Sequence changes in a minibinder against a phosphoribulokinase/uridine kinase domain protein

The target was a phosphoribulokinase/uridine kinase domain-containing protein from the Terrabacteria group.

Target sequence: MESIDGSRAEIVVQLLTRIEALCANSSSRVLIGIAGCPGAGKTTLTKLLLDGIPEAAWVPMDGFHLSDAVLTDRGTLDRKGAPDTFDTEGYFSALQRIKAGREDVYVPSFDRDLEQPIAAGLRVPVEAKVVISEGNYLLLARDEWDRIHQLFDQVWFVDTPPELRISRLVNRHMRYGKPPQFAREWVQEVDEANAALIEEDAQSADLLVPFD

Starting binder sequence: GEAREKERADDERRLDDLEQLMPKQLILMGVLADLVAREGKQRPADFLSRFIVEYNARKAEAADVRRRLRAL

In silico complex, binder last:
């Protein structure tokens, strides 16, 4: 596992340069995974990378959340965000079609206000040479997630100090209407349990990316 | 009513998201501009052009959201 360093801006430039090198060395589509714990800044990093490659396509793992209706029926709504609360087979199948590059692939987006997936909310055009997908569990070496890692050309792990991640997560929950004490408890009970799972397999990443 | 309160809340969150990302975009553009000036390389200049387009799009969106929030 390799690591890089620098300011946030320097890291983004280095990563864009790495993507360009991968593209130069491959005639097929380049699929990049951005992994990390909740609150690590994966989506911010992803959006900055996409800005540098306007023709790149985006596939957030969060679009593959099972809906609240399904989670309620399964009795797992109180664990929303855990590895078993996603449509992992749907994500795997979408990534296979994306990797094959034979057709446009429509994937769900995730609406933060509704906290629900939106079917066919994003398009991966057949012309897109680069596809970036960020998500918590891309490196998770258990259950259905084990096959996901294999589909990426590289997976990068965003390494962010826990105090910063926790602060970001608490603010996020409060922004969506949770009282401060409830938000802190949810982060400690749910989000940090998930972070522990994610960190167990972080060493399998191709690159460690400090990103504050 | 309730619909107007949800629209305001949605706009406030969107504006907050834009205002969190835009300063990071500006810093990145500054680093790229320095690289272009010092080294004259085409690749950093290409990245800079792309970031300027995306930044301006977000700036325009933020202006629209601010205008809607004032009207409510």
């Amino acid at each position: 596992m390799e690591s890089i360093d620098g300011s946030r801006a320097e890291i983004v430039v280095q990563l864009l340069t790495r993507i360009e090198a991968l593209c130069a060395n491959s005639s097929s589509r380049v699929l990049i995974g951005i992994a990390g714990c909740p609150g690590a800044g994966k989506t911010t990093l992803t959006k900055l990378l996409l800005d540098g490659i306007p023709e790149a396509a985006w596939v957030p793992m969060d679009g593959f959340h099972l809906s609240d209706a399904v989670l309620t029926d399964r009795g797992t709504l109180d664990r929303k965000g855990a590895p078993d609360t996603f449509d992992t087979e749907g994500y795997f199948s979408a990534l296979q079609r994306i990797k094959a590059g034979r057709e446009d692939v429509y994937v769900p987006s995730f609406d933060r206000d509704l906290e629900q997936p939106i079917a066919a909310g994003l398009r991966v055009p057949v012309e897109a040479k680069v596809v970036i997908s960020e998500g918590n569990y891309l490196l998770l070496a258990r259950d259905e997630w084990d096959r996901i890692h294999q589909l990426f050309d590289q997976v990068w792990f965003v390494d962010t100090p826990p105090e910063l991640r926790i602060s970001r997560l608490v603010n996020r929950h409060m922004r969506y209407g949770k009282p401060p004490q409830f938000a802190r408890e949810w982060v400690q009970e749910v989000d940090e349990a998930n972070a522990a799972l994610i960190e167990e397999d972080a060493q399998s990443a191709d690159l460690l990316v400090p990103f504050d | 009513g309730e619909a107007r309160e949800k629209e305001r809340a949605d706009d406030e969150r969107r504006l907050d998201d834009l205002e969190q990302l835009m300063p990071k975009q500006l810093i990145l553009m500054g680093v790229l501009a320095d690289l272009v000036a010092r080294e004259g390389k085409q690749r950093p200049a290409d990245f800079l052009s792309r970031f300027i387009v995306e930044y301006n799009a977000r700036k325009a969106e933020a202006a629209d959201v601010r205008r809607r929030l004032r009207a409510l």

All structures and effects on binding were predicted computationally, not measured.

The first trial, L35→S + R58→K, ranked about the same as the starting design and was not kept. On the binder's first helix, L35 had only grazed target V13, and serine made no lasting contact. On the second helix, lysine preserved the salt bridge from position 58 to target D51, so little seems to have been lost.

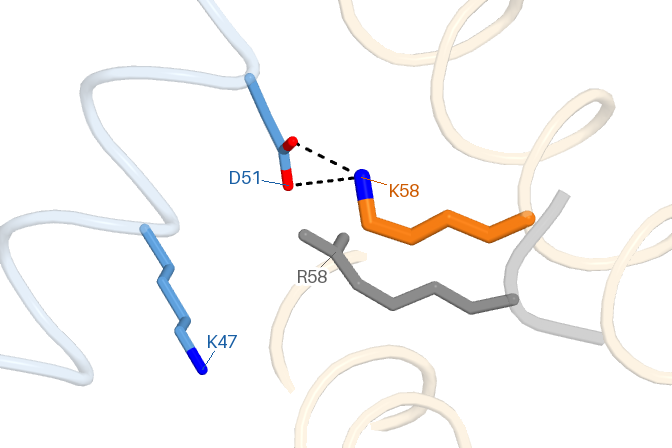
R58→K with target K47 and D51, showing the old side chain in gray, the new one in orange and target residues in blue. These views use one predicted model apiece and draw its polar contacts as dashes; only those that persist from model to model count as bonds in the text.

With L32→I + R43→K, computed binding went down sharply. Binder L32 had rested against target V13, and binder R43 had formed a salt bridge with target E20. The variant could not be placed reliably on the target. Both changes preserve chemical class while altering shape or reach, and either could have been responsible.

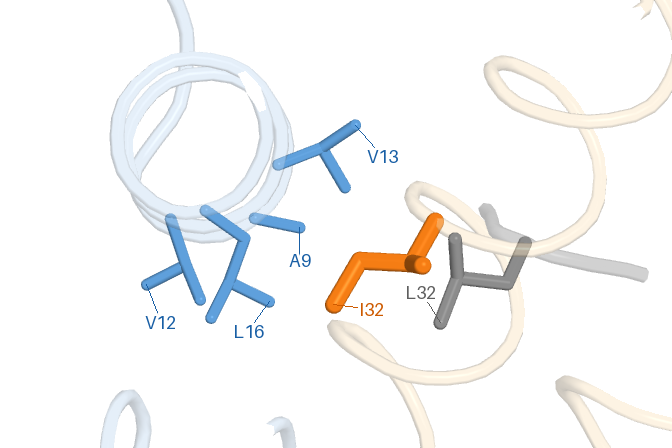
L32→I with target A9, V12, V13 and L16.

D16→S + F51→Y ranked far worse than the start and gave no dependable model of the complex. Serine removed the charge that had paired binder D16 with target R175. Tyrosine added a hydroxyl to a ring that had lain against target L16, D51 and G52. This trial could not separate the two effects.

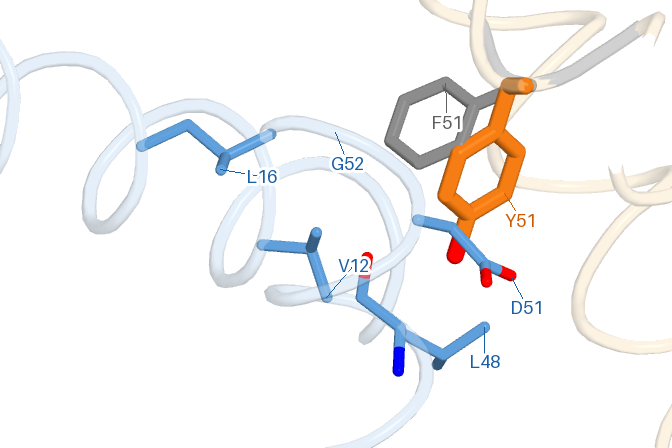
F51→Y with target L16, L48, D51 and G52.

K6→A + R50→F was predicted to destabilize the complex greatly, leaving the binder's position uncertain. Binder K6 had made no lasting contact, whereas binder R50 had lain along target G52 and P54 and hydrogen-bonded to the G52 backbone. A wholly nonpolar side chain may suit that spot poorly, although an indirect effect of the alanine was not excluded.

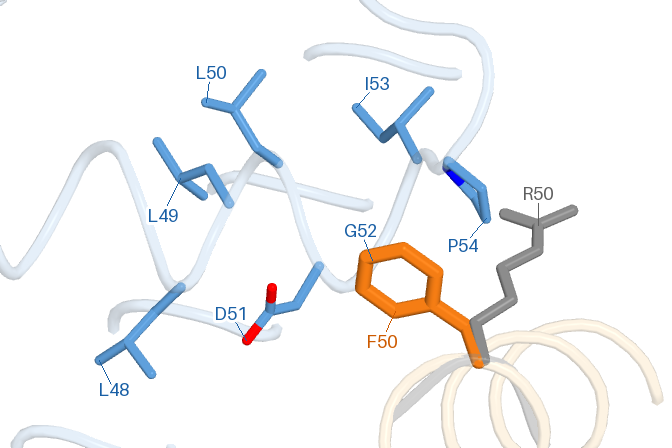
R50→F with target D51, G52, I53 and P54.

P44→Y ranked far better than the start and became the best design so far. Proline, in the binder's second helix, had made no steady contact, while tyrosine reached the hydrophobic side chain of target V13. Binder R43 also gained contact with target T17, and binder F51 with target L48. The ring probably helped by covering more nonpolar surface, and replacing a rigid proline may have let the helix settle more closely.

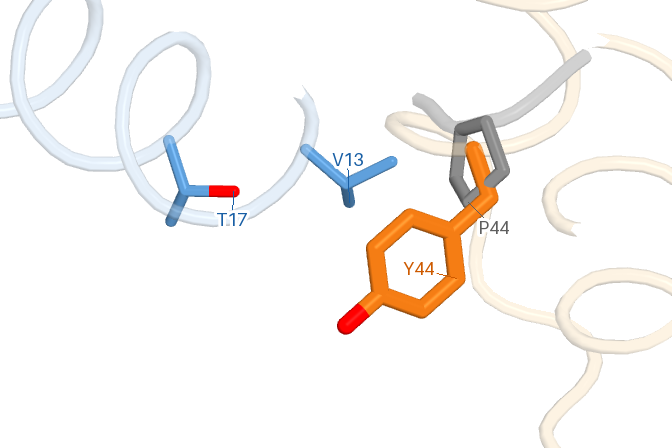
P44→Y with target V13 and T17.

Added to the Y44 design, E54→Q left computed binding about level and was not retained. Binder E54 had sat close to target D51, another negative residue. Glutamine kept the contact without the charge, so that apparent repulsion probably cost little. Elsewhere, binder R14 came near the similarly charged target K47.

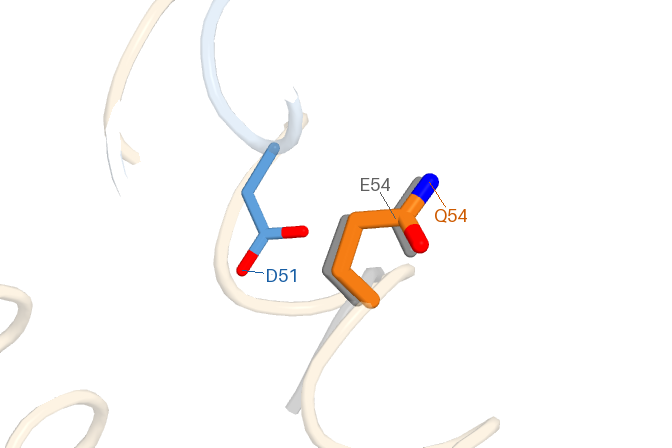
E54→Q with target D51.

L28→H + V31→M was far inferior to the Y44 design by the score. In the first helix, histidine kept the leucine's contacts with target A9 and V12 and added target L48. Methionine only brushed target R8 and A9, where valine had sat against A9. Binder L35 and R38 gained contacts around target E10, but binder R13 lost both its salt bridge to target D113 and its contact with target Y176. The new side chains may have shifted the helix at the expense of that distant anchor.

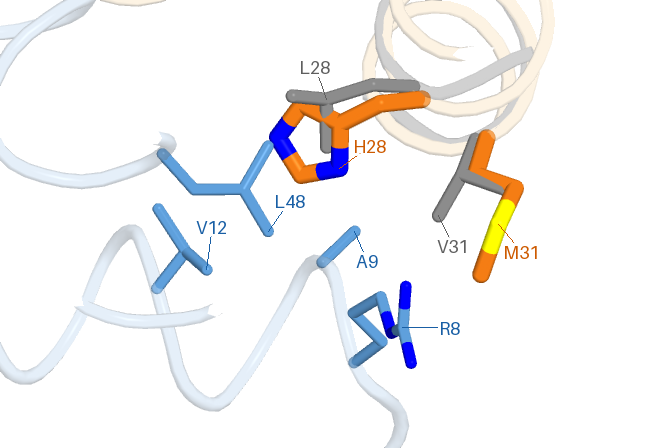
L28→H + V31→M with target R8, A9, V12 and L48.

L28→I + Y44→V was expected to hurt binding badly, and no convincing bound arrangement emerged. Binder L28 had touched target A9 and V12, and binder Y44 had covered target V13. Valine may be too short to do the tyrosine's job, though the isoleucine could also have contributed.

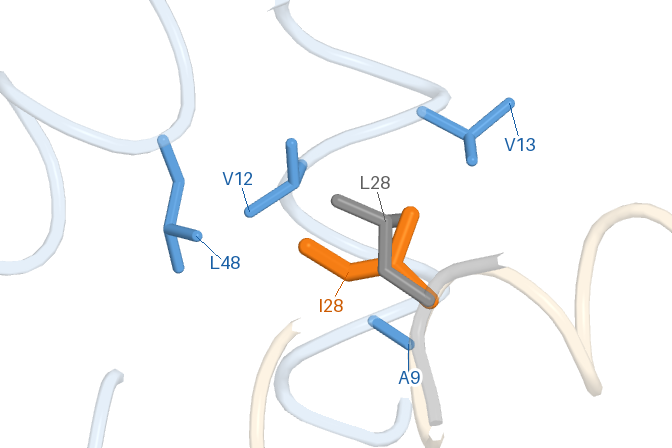
L28→I with target A9, V12, V13 and L48.

Computed binding fell steeply with R43→K + F51→R, for which the binder had no reliable placement. Binder R43 had touched target T17 and paired with target E20, while binder F51 had nestled among target L16, L48, D51 and G52. Burying a charge beside two leucines is usually costly, which offers a plausible explanation without clearing the lysine.

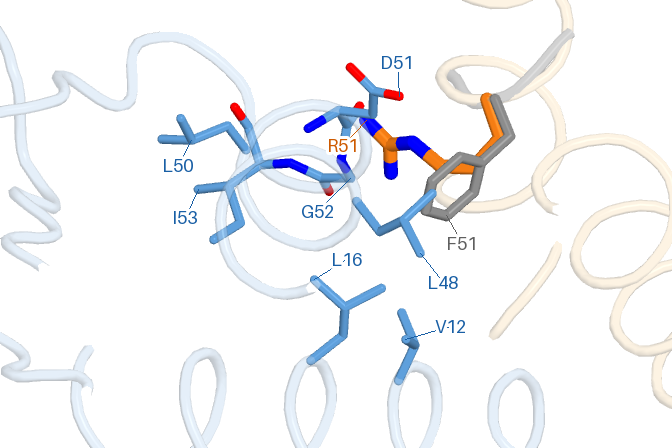
F51→R with target L16, L48, D51 and G52.

V31→Y + F47→R ranked far below the best design so far. Binder V31 had met target A9, and binder F47 had leaned on target L16 and E20. With no trustworthy structure for the variant, both crowding by the tyrosine and a charge placed against the leucine remained possible causes.

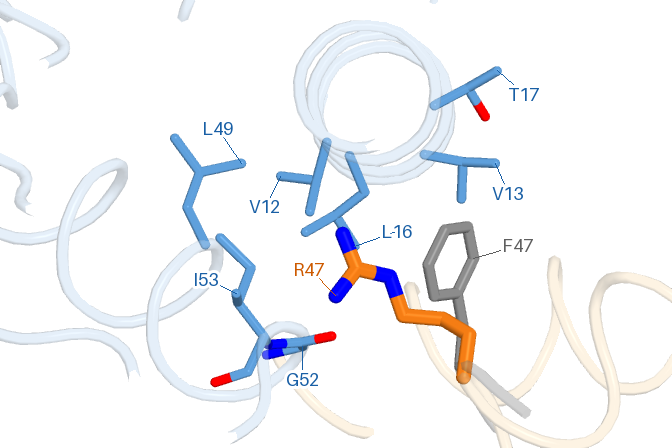
F47→R with target V13, L16, T17 and G52.

L21→I made no appreciable difference to the ranking, and leucine stayed. Both side chains reached from the first helix to target K47 and L48, suggesting that this hydrophobic contact tolerates different branching.

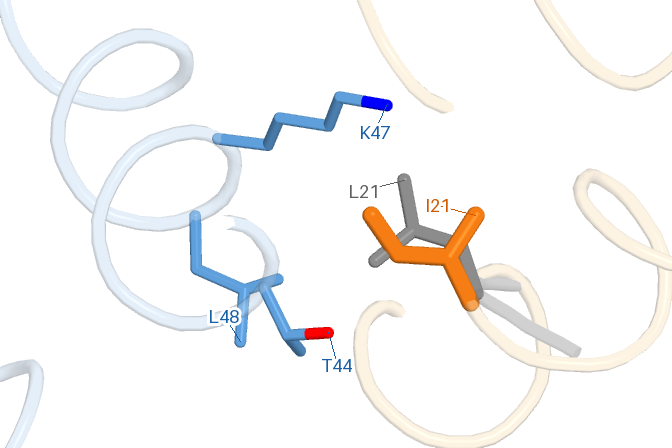
L21→I with target T44, K47 and L48.

D10→R + R50→N was predicted to stabilize the complex, and both changes joined Y44 in the best design so far. Binder D10, early in the first helix, had faced the like charge of target D113. Arginine instead formed salt bridges with target D111 and D113. At binder position 50, asparagine preserved the contacts with target G52 and P54, including the backbone hydrogen bond, while binder R43 lost its contact with target T17. Turning repulsion into attraction is an appealing explanation, but neither change was tested alone.

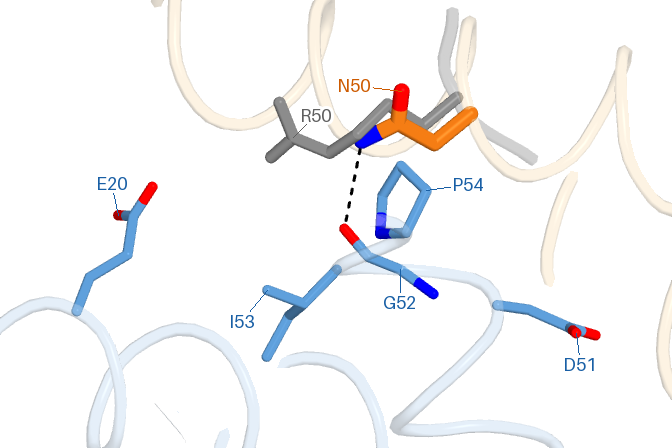
R50→N with target D51, G52, I53 and P54.

Computed binding went up with D11→L + L28→V, and this pair was also carried forward. Binder position 11 made no lasting target contact before or after. The smaller valine still touched target A9 and V12, and binder K24, I27 and V31 gained contacts with target L48, A9 and E10, respectively, although binder R10 lost its bridge to target D111. Valine may have let the helix approach more closely, while leucine may have favored helix formation. Their shares of the gain were unresolved.

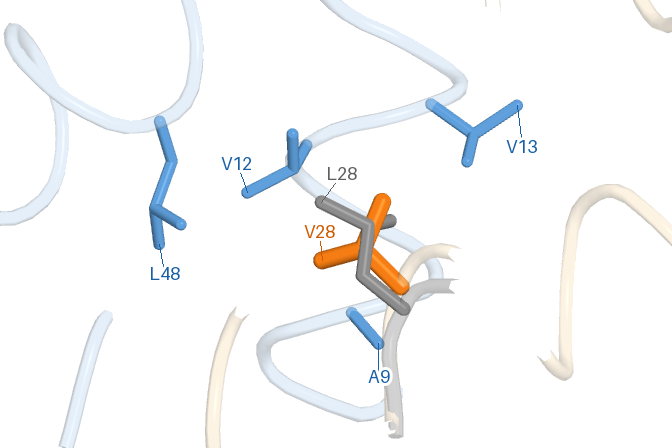
L28→V with target A9, V12, V13 and L48.

D17→K + N50→V ranked far worse than that design and yielded no credible pose. Lysine put a positive charge where binder D17 had paired with the positive target R175. Valine could not reproduce the asparagine's hydrogen bond to target G52, and it is a modest helix former. Either change, or both, could account for the drop.

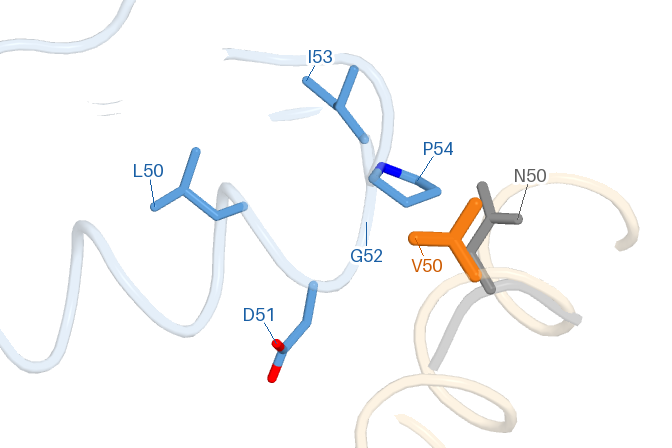
N50→V with target D51, G52 and P54.

The single change F47→D was predicted to destabilize the complex severely, with no well-defined binding position. The phenylalanine, on the second helix, had covered target L16. Aspartate offers little nonpolar surface and would bring a negative charge near target E20, so the result suggests that this site needs a substantial hydrophobic side chain.

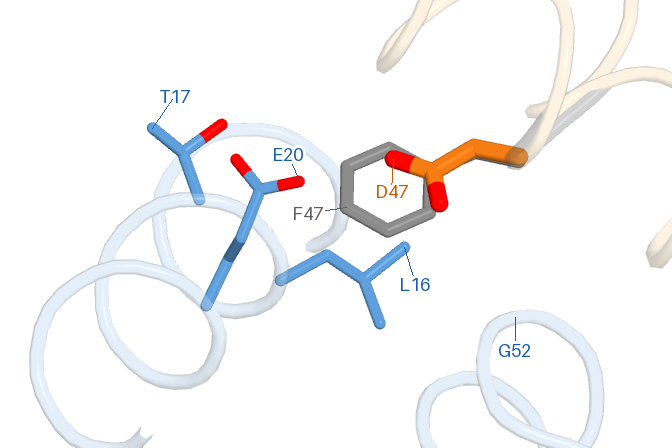
F47→D with target L16, T17, E20 and G52.

V31→L + F51→Y was on a par with the best design so far and was not adopted. Leucine kept the valine's contacts with target A9, E10 and V13. Tyrosine gave up target L16 but stayed against target L48, D51 and G52, and hydrogen-bonded to the L48 backbone. Binder R13 and I27 lost contact with target R175 and A9, respectively. The tolerance of tyrosine here casts suspicion on D16→S in the third trial, though the surrounding sequence differed.

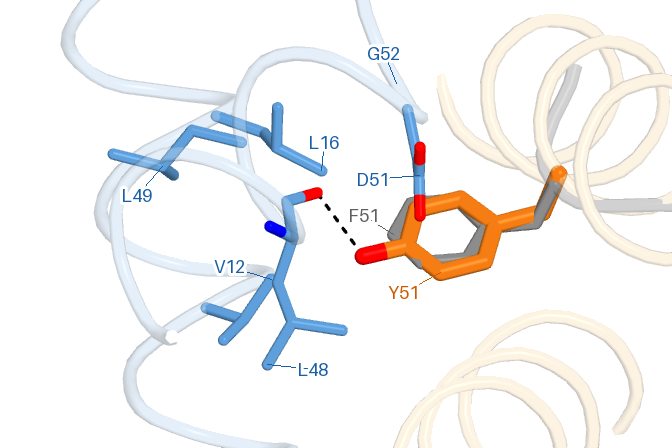
F51→Y with target L16, L48, D51 and G52.

N50→H was expected neither to help nor to hurt, so asparagine remained. Histidine still lay against target G52 and P54 but lacked the backbone hydrogen bond, which therefore appears dispensable. Binder R13 again lost its packing against target R175 without evident cost.

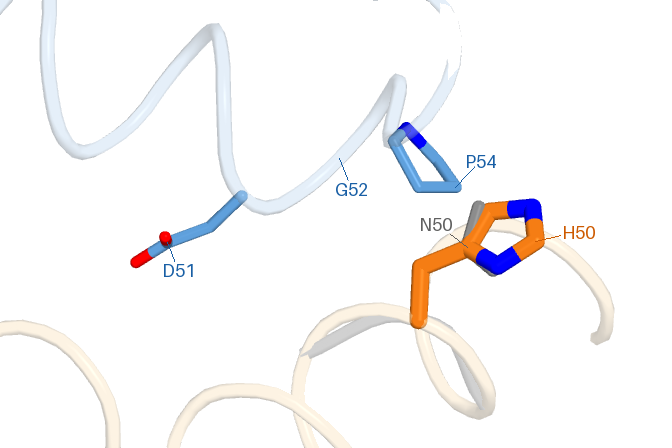
N50→H with target D51, G52 and P54.

With D16→E + R43→M, computed binding held about steady, and neither change was kept. Glutamate maintained the salt bridge to target R175. Methionine exchanged the arginine's salt bridge with target E20 for packing against target T17 and E20, suggesting that a charge at binder position 43 is not essential.

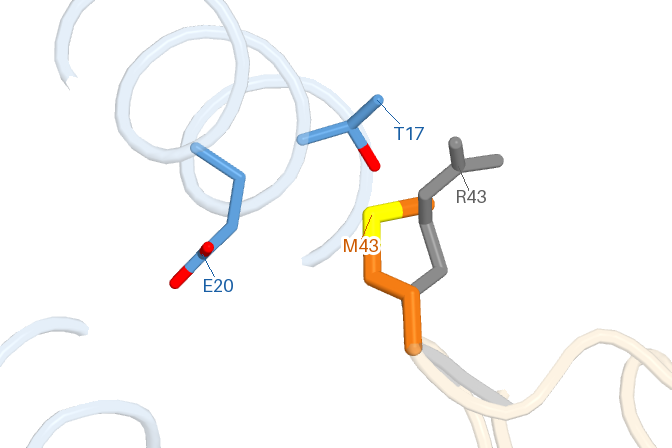
R43→M with target T17 and E20.

The best design overall carried D10→R + D11→L + L28→V + P44→Y + R50→N. It ranked far better than the start, and its interface was predicted with confidence.

Final binder sequence: GEAREKERARLERRLDDLEQLMPKQLIVMGVLADLVAREGKQRYADFLSNFIVEYNARKAEAADVRRRLRAL

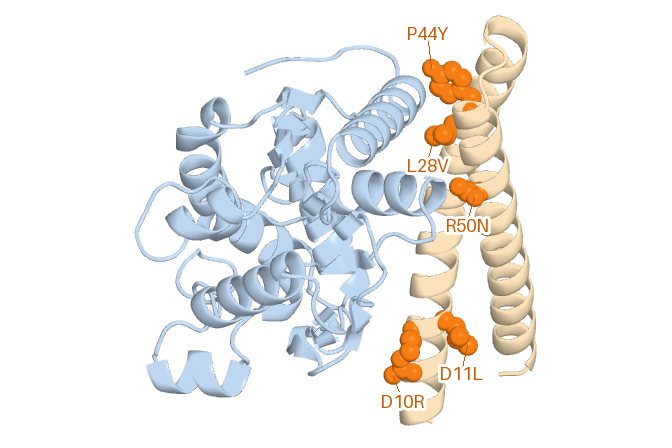
The final complex, with the target in pale blue, the binder in pale orange and side chains that differ from the start as orange spheres.

Against this target, the predictions favored a closely fitted hydrophobic face over target A9, V12, V13, L16 and L48. On the binder's first helix, that meant aliphatic side chains: leucine or isoleucine at 21, a compact valine at 28, valine or leucine at 31, and leucine at 32. On the second helix it meant aromatic rings: tyrosine at 44, which gave the clearest single gain, phenylalanine at 47, and phenylalanine or tyrosine at 51.

Around that face, the predictions favored complementary charges, with binder arginines at 10 and 13 near target D113, acidic residues at binder 16 and 17 for target R175, and arginine or lysine at binder 58 for target D51. Binder position 50 accepted several polar side chains against target G52 and P54. The clearest thing to avoid was replacing the ring at binder 47 with a charge. Other binder changes warrant caution on weaker evidence, because they ranked poorly only in pairs: a charge at 51, loss of the acid at 16 or 17, histidine or isoleucine at 28, methionine or tyrosine at 31, isoleucine at 32, lysine at 43, valine at 44, and a nonpolar residue at 50.